# Mutating a nanobody against a Bacillus minor capsid protein

The target, a minor capsid protein from Bacillus: MAGFNVNINLSGVLNATSAALDHAQIAIDQQVLKDSNFYAPQDTGELKRSGIRASHPGSGKVIWDTKYASKVWNARRVSLDRNPNAKARWAEVAAAEHKGDWITVGQNAVNAYLRR

The starting nanobody, numbered sequentially along its chain: QVQLVESGGGLVQPGRSLRLSCAASGYILSSFDTAWYRQAPGKQRELVASIDSFGSTDYADSVKGRFTISRDNGKNTVYLQMNSLKPEDTAVYYCNVLYGNYWGQGTQVTVSS

This is the structural model for those sequences.
Amino acid sequence: MAGFNVNINLSGVLNATSAALDHAQIAIDQQVLKDSNFYAPQDTGELKRSGIRASHPGSGKVIWDTKYASKVWNARRVSLDRNPNAKARWAEVAAAEHKGDWITVGQNAVNAYLRR
Amino acid sequence: QVQLVESGGGLVQPGRSLRLSCAASGYILSSFDTAWYRQAPGKQRELVASIDSFGSTDYADSVKGRFTISRDNGKNTVYLQMNSLKPEDTAVYYCNVLYGNYWGQGTQVTVSS
Repeated sequence: MAGFNVNINLSGVLNATSAALDHAQIAIDQQVLKDSNFYAPQDTGELKRSGIRASHPGSGKVIWDTKYASKVWNARRVSLDRNPNAKARWAEVAAAEHKGDWITVGQNAVNAYLRR
Repeated sequence: QVQLVESGGGLVQPGRSLRLSCAASGYILSSFDTAWYRQAPGKQRELVASIDSFGSTDYADSVKGRFTISRDNGKNTVYLQMNSLKPEDTAVYYCNVLYGNYWGQGTQVTVSS
């Protein structure tokens, strides 16, 4: 398998109806993709674009599907020429920095759904 | 079914203001990132302004200080206030939910004497 995916589990964090959780999952997946791409290594930008193209918000997964995504994920060093924030294992870096934000996005999305 | 409807475009003289609206149905704008893009003839579509689900905003350098994006959650509507308009702001303006494939029809803004 060429791409990487990151699984996102809401069930231990949010207590809400299935419909509200489905809405929140869409919002969280988009935020995880955004925050992860901030750290994604960049040469031509293809890796970041593959994250947008290959991921389906609401699925609970974020996927980068370039042929070399696995190699870059595991690299000892990555280029900083185009993205000075680039890191190997970029979604894990994003989780360390933004997990609290992701929980808040989910809570706000549940509340917005219920107030609709 | 998700629908985004842009409005508020028009023909105005340089230095004047317009306010664009993006009204959504079937979609809760406050839960997502929403953005305004524009496309001038012969040019690529470019990001103009965005507002995230936390309410934090970002702007293209060419519009910073002149344009303001905002959201009214009660009306499920995102606005673009465009002040001090210049001829180079002439374009079709589109709203879009970032990371989604939902676009409105666009609204034409023309800035000329």

All structures and binding effects described here were computed with a model, and none was measured.

## 1. S31L

With S31L, predicted binding was far weaker than for the starting design, which served as the first template. The binder's Ser31, in CDR1, had formed a hydrogen bond with target His23 and rested against Ala109. The leucine variant could not be placed reliably on the target. Leucine has no hydroxyl and needs more room, so either the lost bond or crowding may have been responsible.

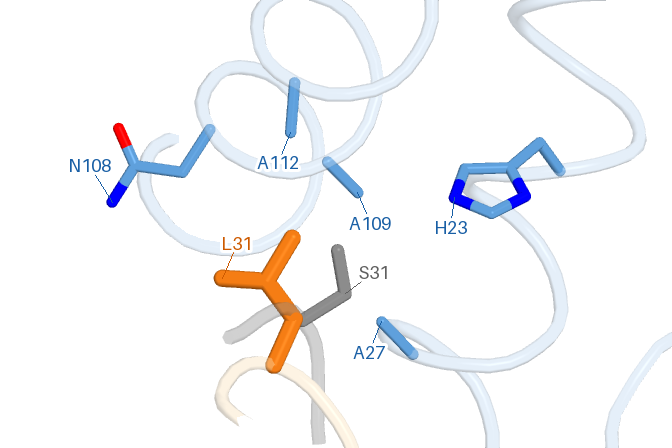
S31L near target His23 and Ala109, with the old side chain in gray, the new one in orange and target residues in blue. Each close-up shows one of several predicted models, with close polar atoms joined by dashes; only those that persist from model to model count as bonds in the text.

## 2. I28F

Predicted affinity decreased sharply with I28F. In the template, Ile28 of CDR1 nestled among target His23, Ala112, Tyr113 and Arg116, whereas the variant had no dependable bound arrangement. Both side chains are hydrophobic, which suggests that a flat, rigid ring fitted this site less well than a compact branched chain.

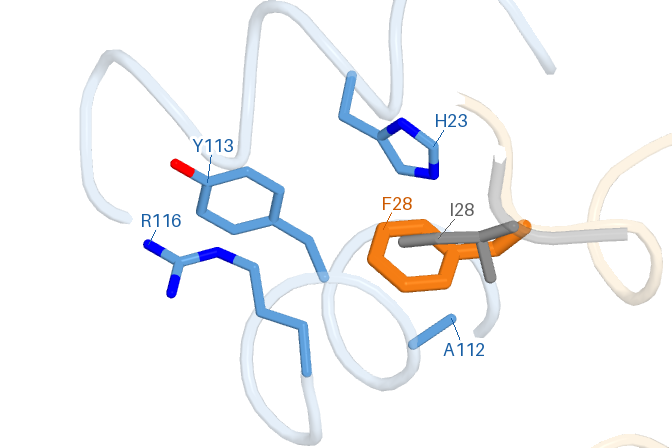
I28F with target His23, Ala112, Tyr113 and Arg116.

## 3. F54Q

F54Q scored far below the template. The ring of Phe54, in CDR2, had lain across target Asp101, Thr104 and Val105, and with glutamine the model was unsure how the proteins met. A flexible polar amide was probably a poor substitute for a ring covering the methyl groups of threonine and valine.

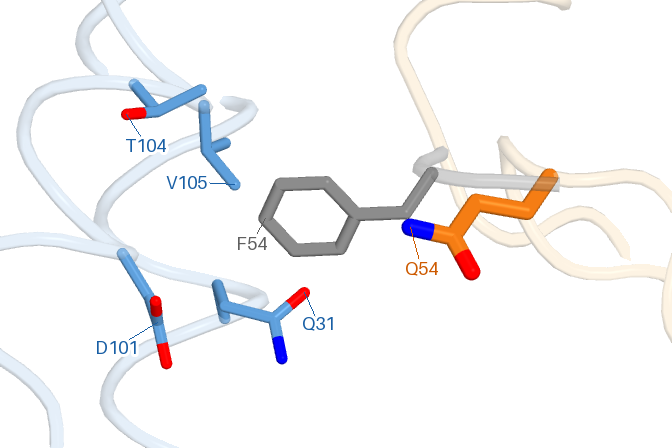
F54Q beside target Gln31, Asp101, Thr104 and Val105.

## 4. F54Y

F54Y was predicted to weaken binding greatly. Tyrosine retained the ring that had contacted target Asp101, Thr104 and Val105, yet no trustworthy complex emerged. The only addition was a hydroxyl, so the site may have lacked the space or the hydrogen-bonding partner to accommodate it.

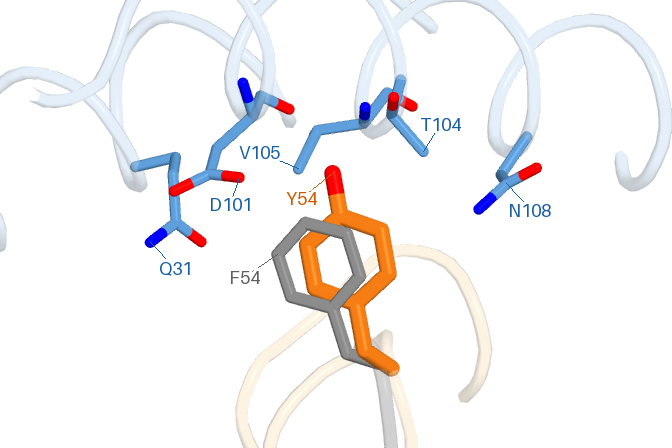
F54Y laid onto the earlier design's pose, near target Asp101, Thr104 and Val105.

## 5. S30E

Predicted affinity increased with S30E, and this variant became the template. The binder's Ser30, in CDR1, had only grazed target Ala112. The longer glutamate lay against that alanine and formed a salt bridge with target Arg115, while binder Asp33 gained close contact with target Lys34. The improvement plausibly came from bringing a negative charge within reach of a positive one, at a position that had contributed little.

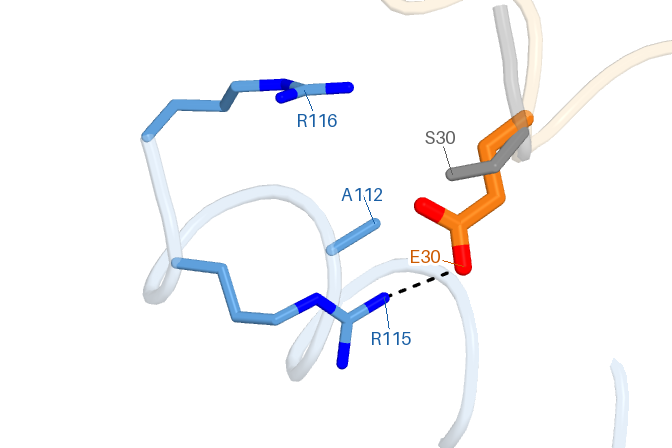
S30E with target Ala112, Arg115 and Arg116.

## 6. F32T

F32T scored far below the new template. Phe32 of CDR1 had covered target His23, Ile26, Ala27 and Gln30, but threonine made no consistent contact with the target. The binder shifted, its Ile28 losing target Tyr113 and Arg116 and its Glu30 coming away from Ala112. The large ring therefore seemed to help seat the whole loop, in addition to making its own contacts.

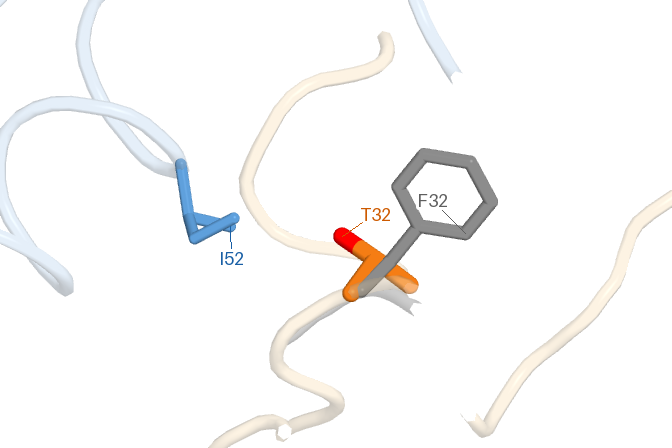
F32T with the old binder laid onto the new pose, and target Ile52 drawn.

## 7. F32Y

Predicted binding was weaker with F32Y. Tyrosine preserved the ring's contacts with target His23, Ile26, Ala27 and Gln30 and added a hydrogen bond to His23. Elsewhere, however, binder Glu30 lost its fit against target Ala112, as did binder Asp33 against target Lys34. Accommodating the hydroxyl may have cost more than the bond returned, since a polar group gives up contact with water on entering an interface.

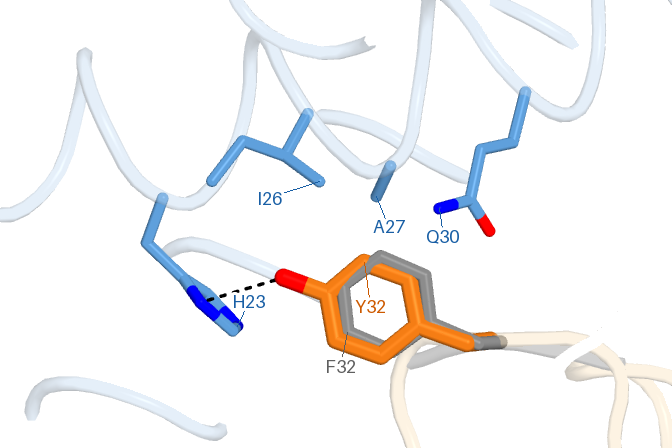
F32Y among target His23, Ile26, Ala27 and Gln30.

## 8. F54R

F54R brought a large decrease in predicted affinity. Where the binder's phenylalanine had covered target Asp101, Thr104 and Val105, arginine merely brushed Asp101 and formed no salt bridge despite its opposite charge. Binder Ser31 gained close contact with target His23, but this apparently did not offset the loss of nonpolar contact in CDR2.

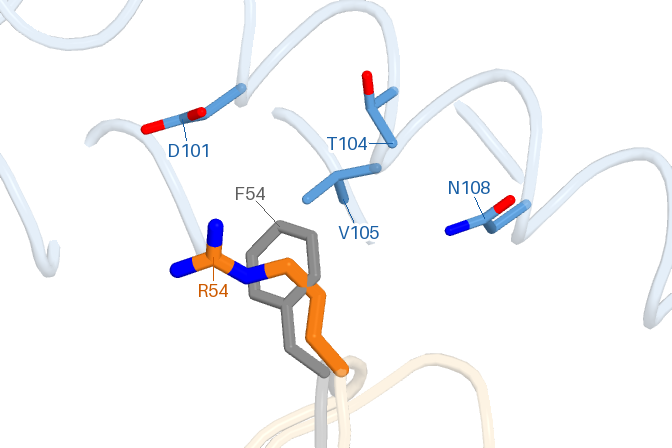
F54R near target Asp101, Thr104, Val105 and Asn108.

## 9. Y27N

The Y27N variant fell far below the template in predicted affinity. Tyr27 of CDR1 had been hydrogen-bonded to target Gln30. Asparagine instead bonded to the backbone of target Ala112 and leaned on Arg116.

Binder Asp33 and Leu98 gained contact with target Gln30, but binder Phe32 lost it, and binder Ile28 parted from target Tyr113 and Arg116. The tyrosine may have held CDR1 in a register that suited its hydrophobic residues, a role the new contacts could not replace.

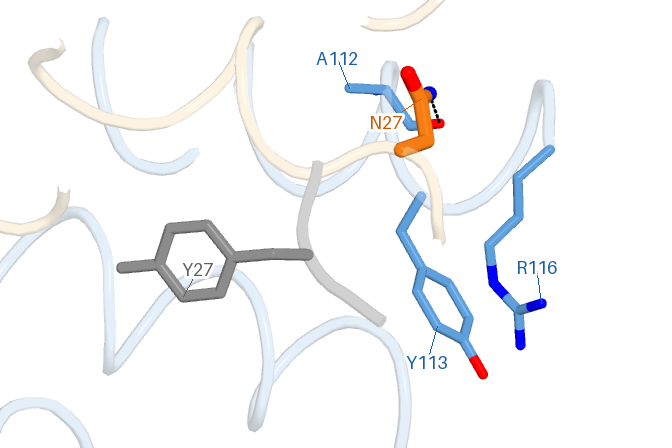
Y27N with the old binder laid onto the new pose, near target Ala112, Tyr113 and Arg116.

## 10. F54D

Predicted binding was much weaker with F54D. Aspartate kept no lasting hold on the target patch of Asp101, Thr104 and Val105, and binder Asp33 lost its close fit against target Lys34. A short acid covers little nonpolar surface and could be repelled by Asp101. Together with glutamine, tyrosine and arginine, it pointed to a preference for a wholly nonpolar ring here.

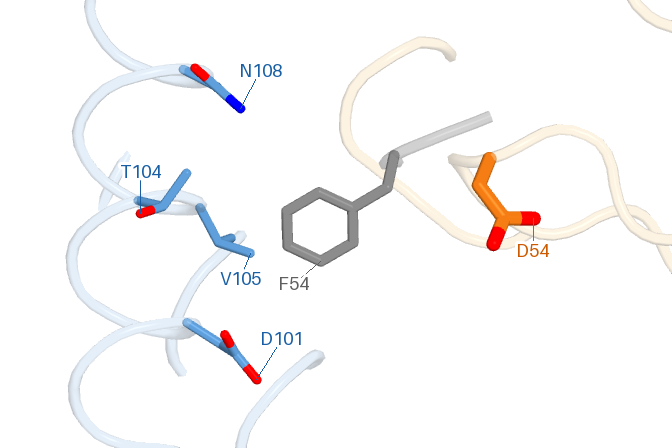
F54D beside target Asp101, Thr104, Val105 and Asn108.

## 11. I28W

I28W was predicted to weaken binding substantially. Tryptophan still reached target His23 and Arg116 but lacked the contacts that the binder's isoleucine had made with Ala112 and Tyr113. As with phenylalanine, the aromatic group was probably too broad to settle into the site, so a larger side chain ended up touching less of it.

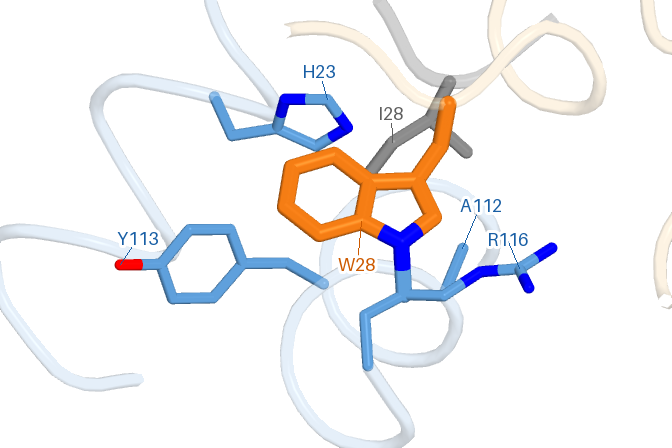
I28W with target His23, Ala112, Tyr113 and Arg116.

## 12. S31G

Predicted affinity decreased with S31G. Removing the binder's serine side chain eliminated the hydrogen bond to target His23 and the contact with Ala109, leaving only glancing contact with target Ala27 and Val105. Binder Asp33 also sat less closely against target Lys34. The penalty was milder than for leucine, suggesting that the hydroxyl helped and that excess bulk did more harm than an empty space.

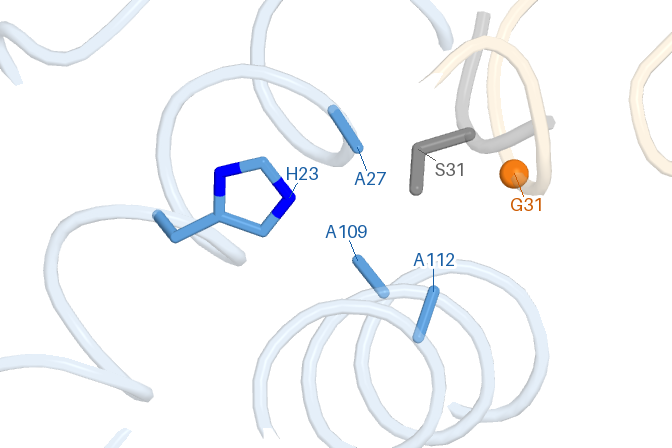
S31G near target His23, Ala27, Ala109 and Ala112.

## 13. I28S

I28S scored well below the template, a large loss. With serine replacing the isoleucine that had met target His23, Ala112, Tyr113 and Arg116, the binder's placement became uncertain. Serine was presumably too small and polar to fill the site. Since both aromatic replacements had also lowered predicted affinity, the position appeared to need a medium-sized aliphatic group.

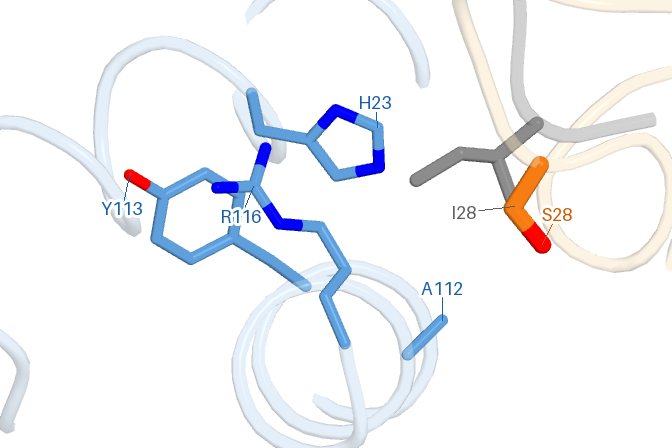
I28S among target His23, Ala112, Tyr113 and Arg116.

## 14. V97N

V97N was predicted to strengthen binding and was carried forward with S30E as the next template. The binder's Val97, in CDR3, had made only marginal contact with target Gln30, and asparagine did the same. The contacts did not explain the gain. An effect on the shape of CDR3 was possible, but remained conjecture.

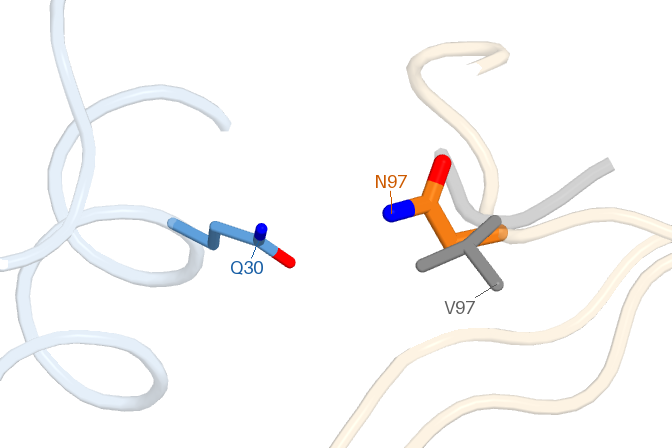
V97N near target Gln30.

## 15. Y99E

With Y99E, predicted affinity dropped far below that of the updated template. Tyr99 of CDR3 had rested on target Gln30, Leu33 and Ile52, and the glutamate variant yielded no convincing complex. Leucine and isoleucine offer a greasy surface that suits a broad ring, and covering it with a carboxylate would likely be costly.

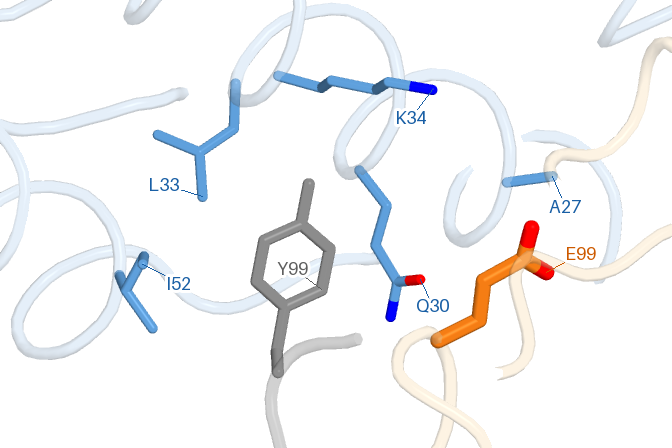
Y99E laid onto the earlier design's pose, near target Gln30, Leu33, Lys34 and Ile52.

## 16. S31Y

Predicted binding became far weaker with S31Y. The binder's Ser31 had fitted against target His23 and Ala109 while hydrogen-bonding to the histidine, but the model found no reliable placement for the tyrosine variant. Tyrosine also has a hydroxyl, though it sits much farther from the backbone on a bulky ring. Along with leucine and glycine, this suggested a tight space suited to a small polar residue.

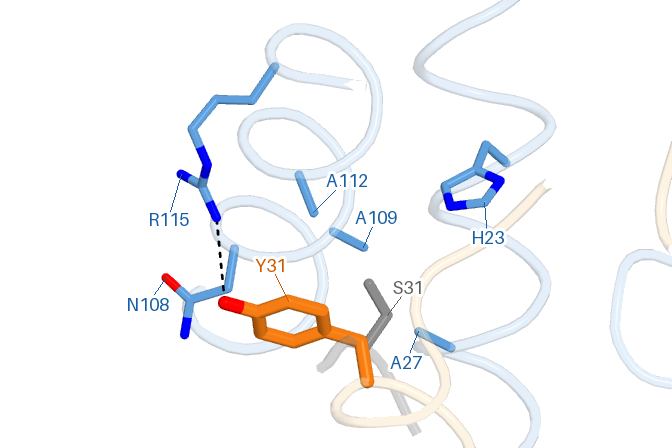
S31Y with target His23, Ala109 and neighboring residues.

## 17. F32I

F32I lowered predicted affinity greatly. Phenylalanine had spanned target His23, Ile26, Ala27 and Gln30, whereas isoleucine left the binding geometry unresolved. Hydrophobic character alone was apparently insufficient. Threonine and isoleucine, both branched near the backbone, were much more damaging than tyrosine, which implied that the reach and flat face of a ring mattered.

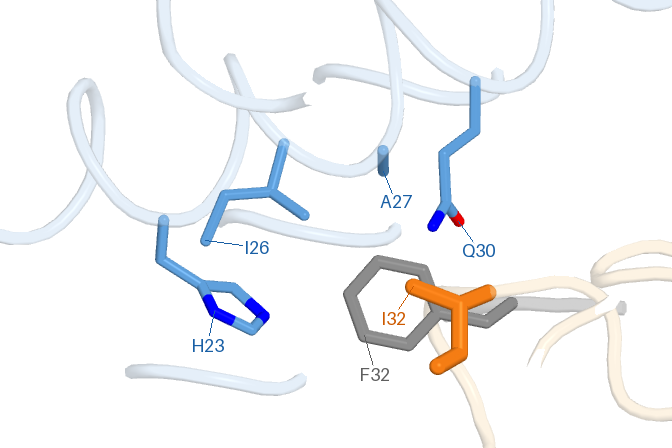
F32I beside target His23, Ile26, Ala27 and Gln30.

## 18. Y99H

The Y99H variant scored far below the template. The binder's tyrosine had contacted target Gln30, Leu33 and Ile52, and with histidine the complex could not be modelled with any certainty. Histidine is aromatic but smaller and more polar. Like glutamate, it probably provided too little nonpolar surface for this patch.

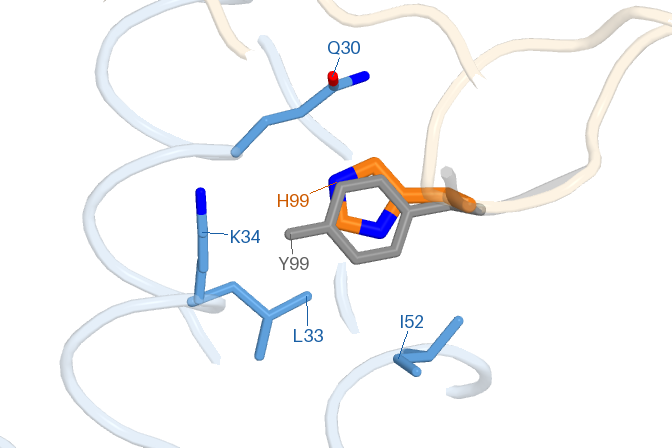
Y99H laid onto the earlier design's pose, with target Gln30, Leu33, Lys34 and Ile52.

## The final design and what the target wants

The best design carried S30E/V97N. Its interface was modelled with confidence, and its predicted binding was far stronger than that of the starting nanobody.

The final sequence: QVQLVESGGGLVQPGRSLRLSCAASGYILESFDTAWYRQAPGKQRELVASIDSFGSTDYADSVKGRFTISRDNGKNTVYLQMNSLKPEDTAVYYCNNLYGNYWGQGTQVTVSS

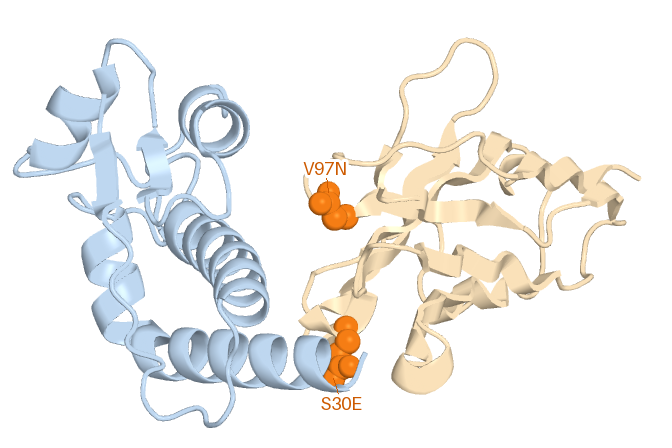
The whole final complex, with the target in pale blue, the binder in pale orange and the side chains that differ from the start as orange spheres.

The predictions favored a closely fitted set of nonpolar and aromatic side chains on this mostly helical site. In CDR1, they favored a compact aliphatic Ile28 against target His23, Ala112, Tyr113 and Arg116, and the ring of Phe32 over target His23, Ile26, Ala27 and Gln30. CDR2 did best with the unsubstituted ring of Phe54 on target Asp101, Thr104 and Val105, and CDR3 with the large ring of Tyr99 on target Gln30, Leu33 and Ile52.

Among polar contacts, the predictions favored a small hydrogen-bonding Ser31 beside target His23 and an acidic Glu30 reaching target Arg115. Binder Asp33 and Asp52 both formed salt bridges with target Lys34, although neither was mutated to test its importance. The binder also fared better with tyrosine than asparagine at position 27, and with asparagine than valine at position 97.

The changes to avoid, according to the predictions, were added bulk or loss of the side chain at binder position 31, aromatic or small polar residues at 28, loss of the ring at 32, and smaller, more polar residues at 99. Added polarity at 32 or 54 was also disfavored, even a single hydroxyl. Both predicted gains came at positions that had scarcely touched the target, leaving the main anchoring side chains in place.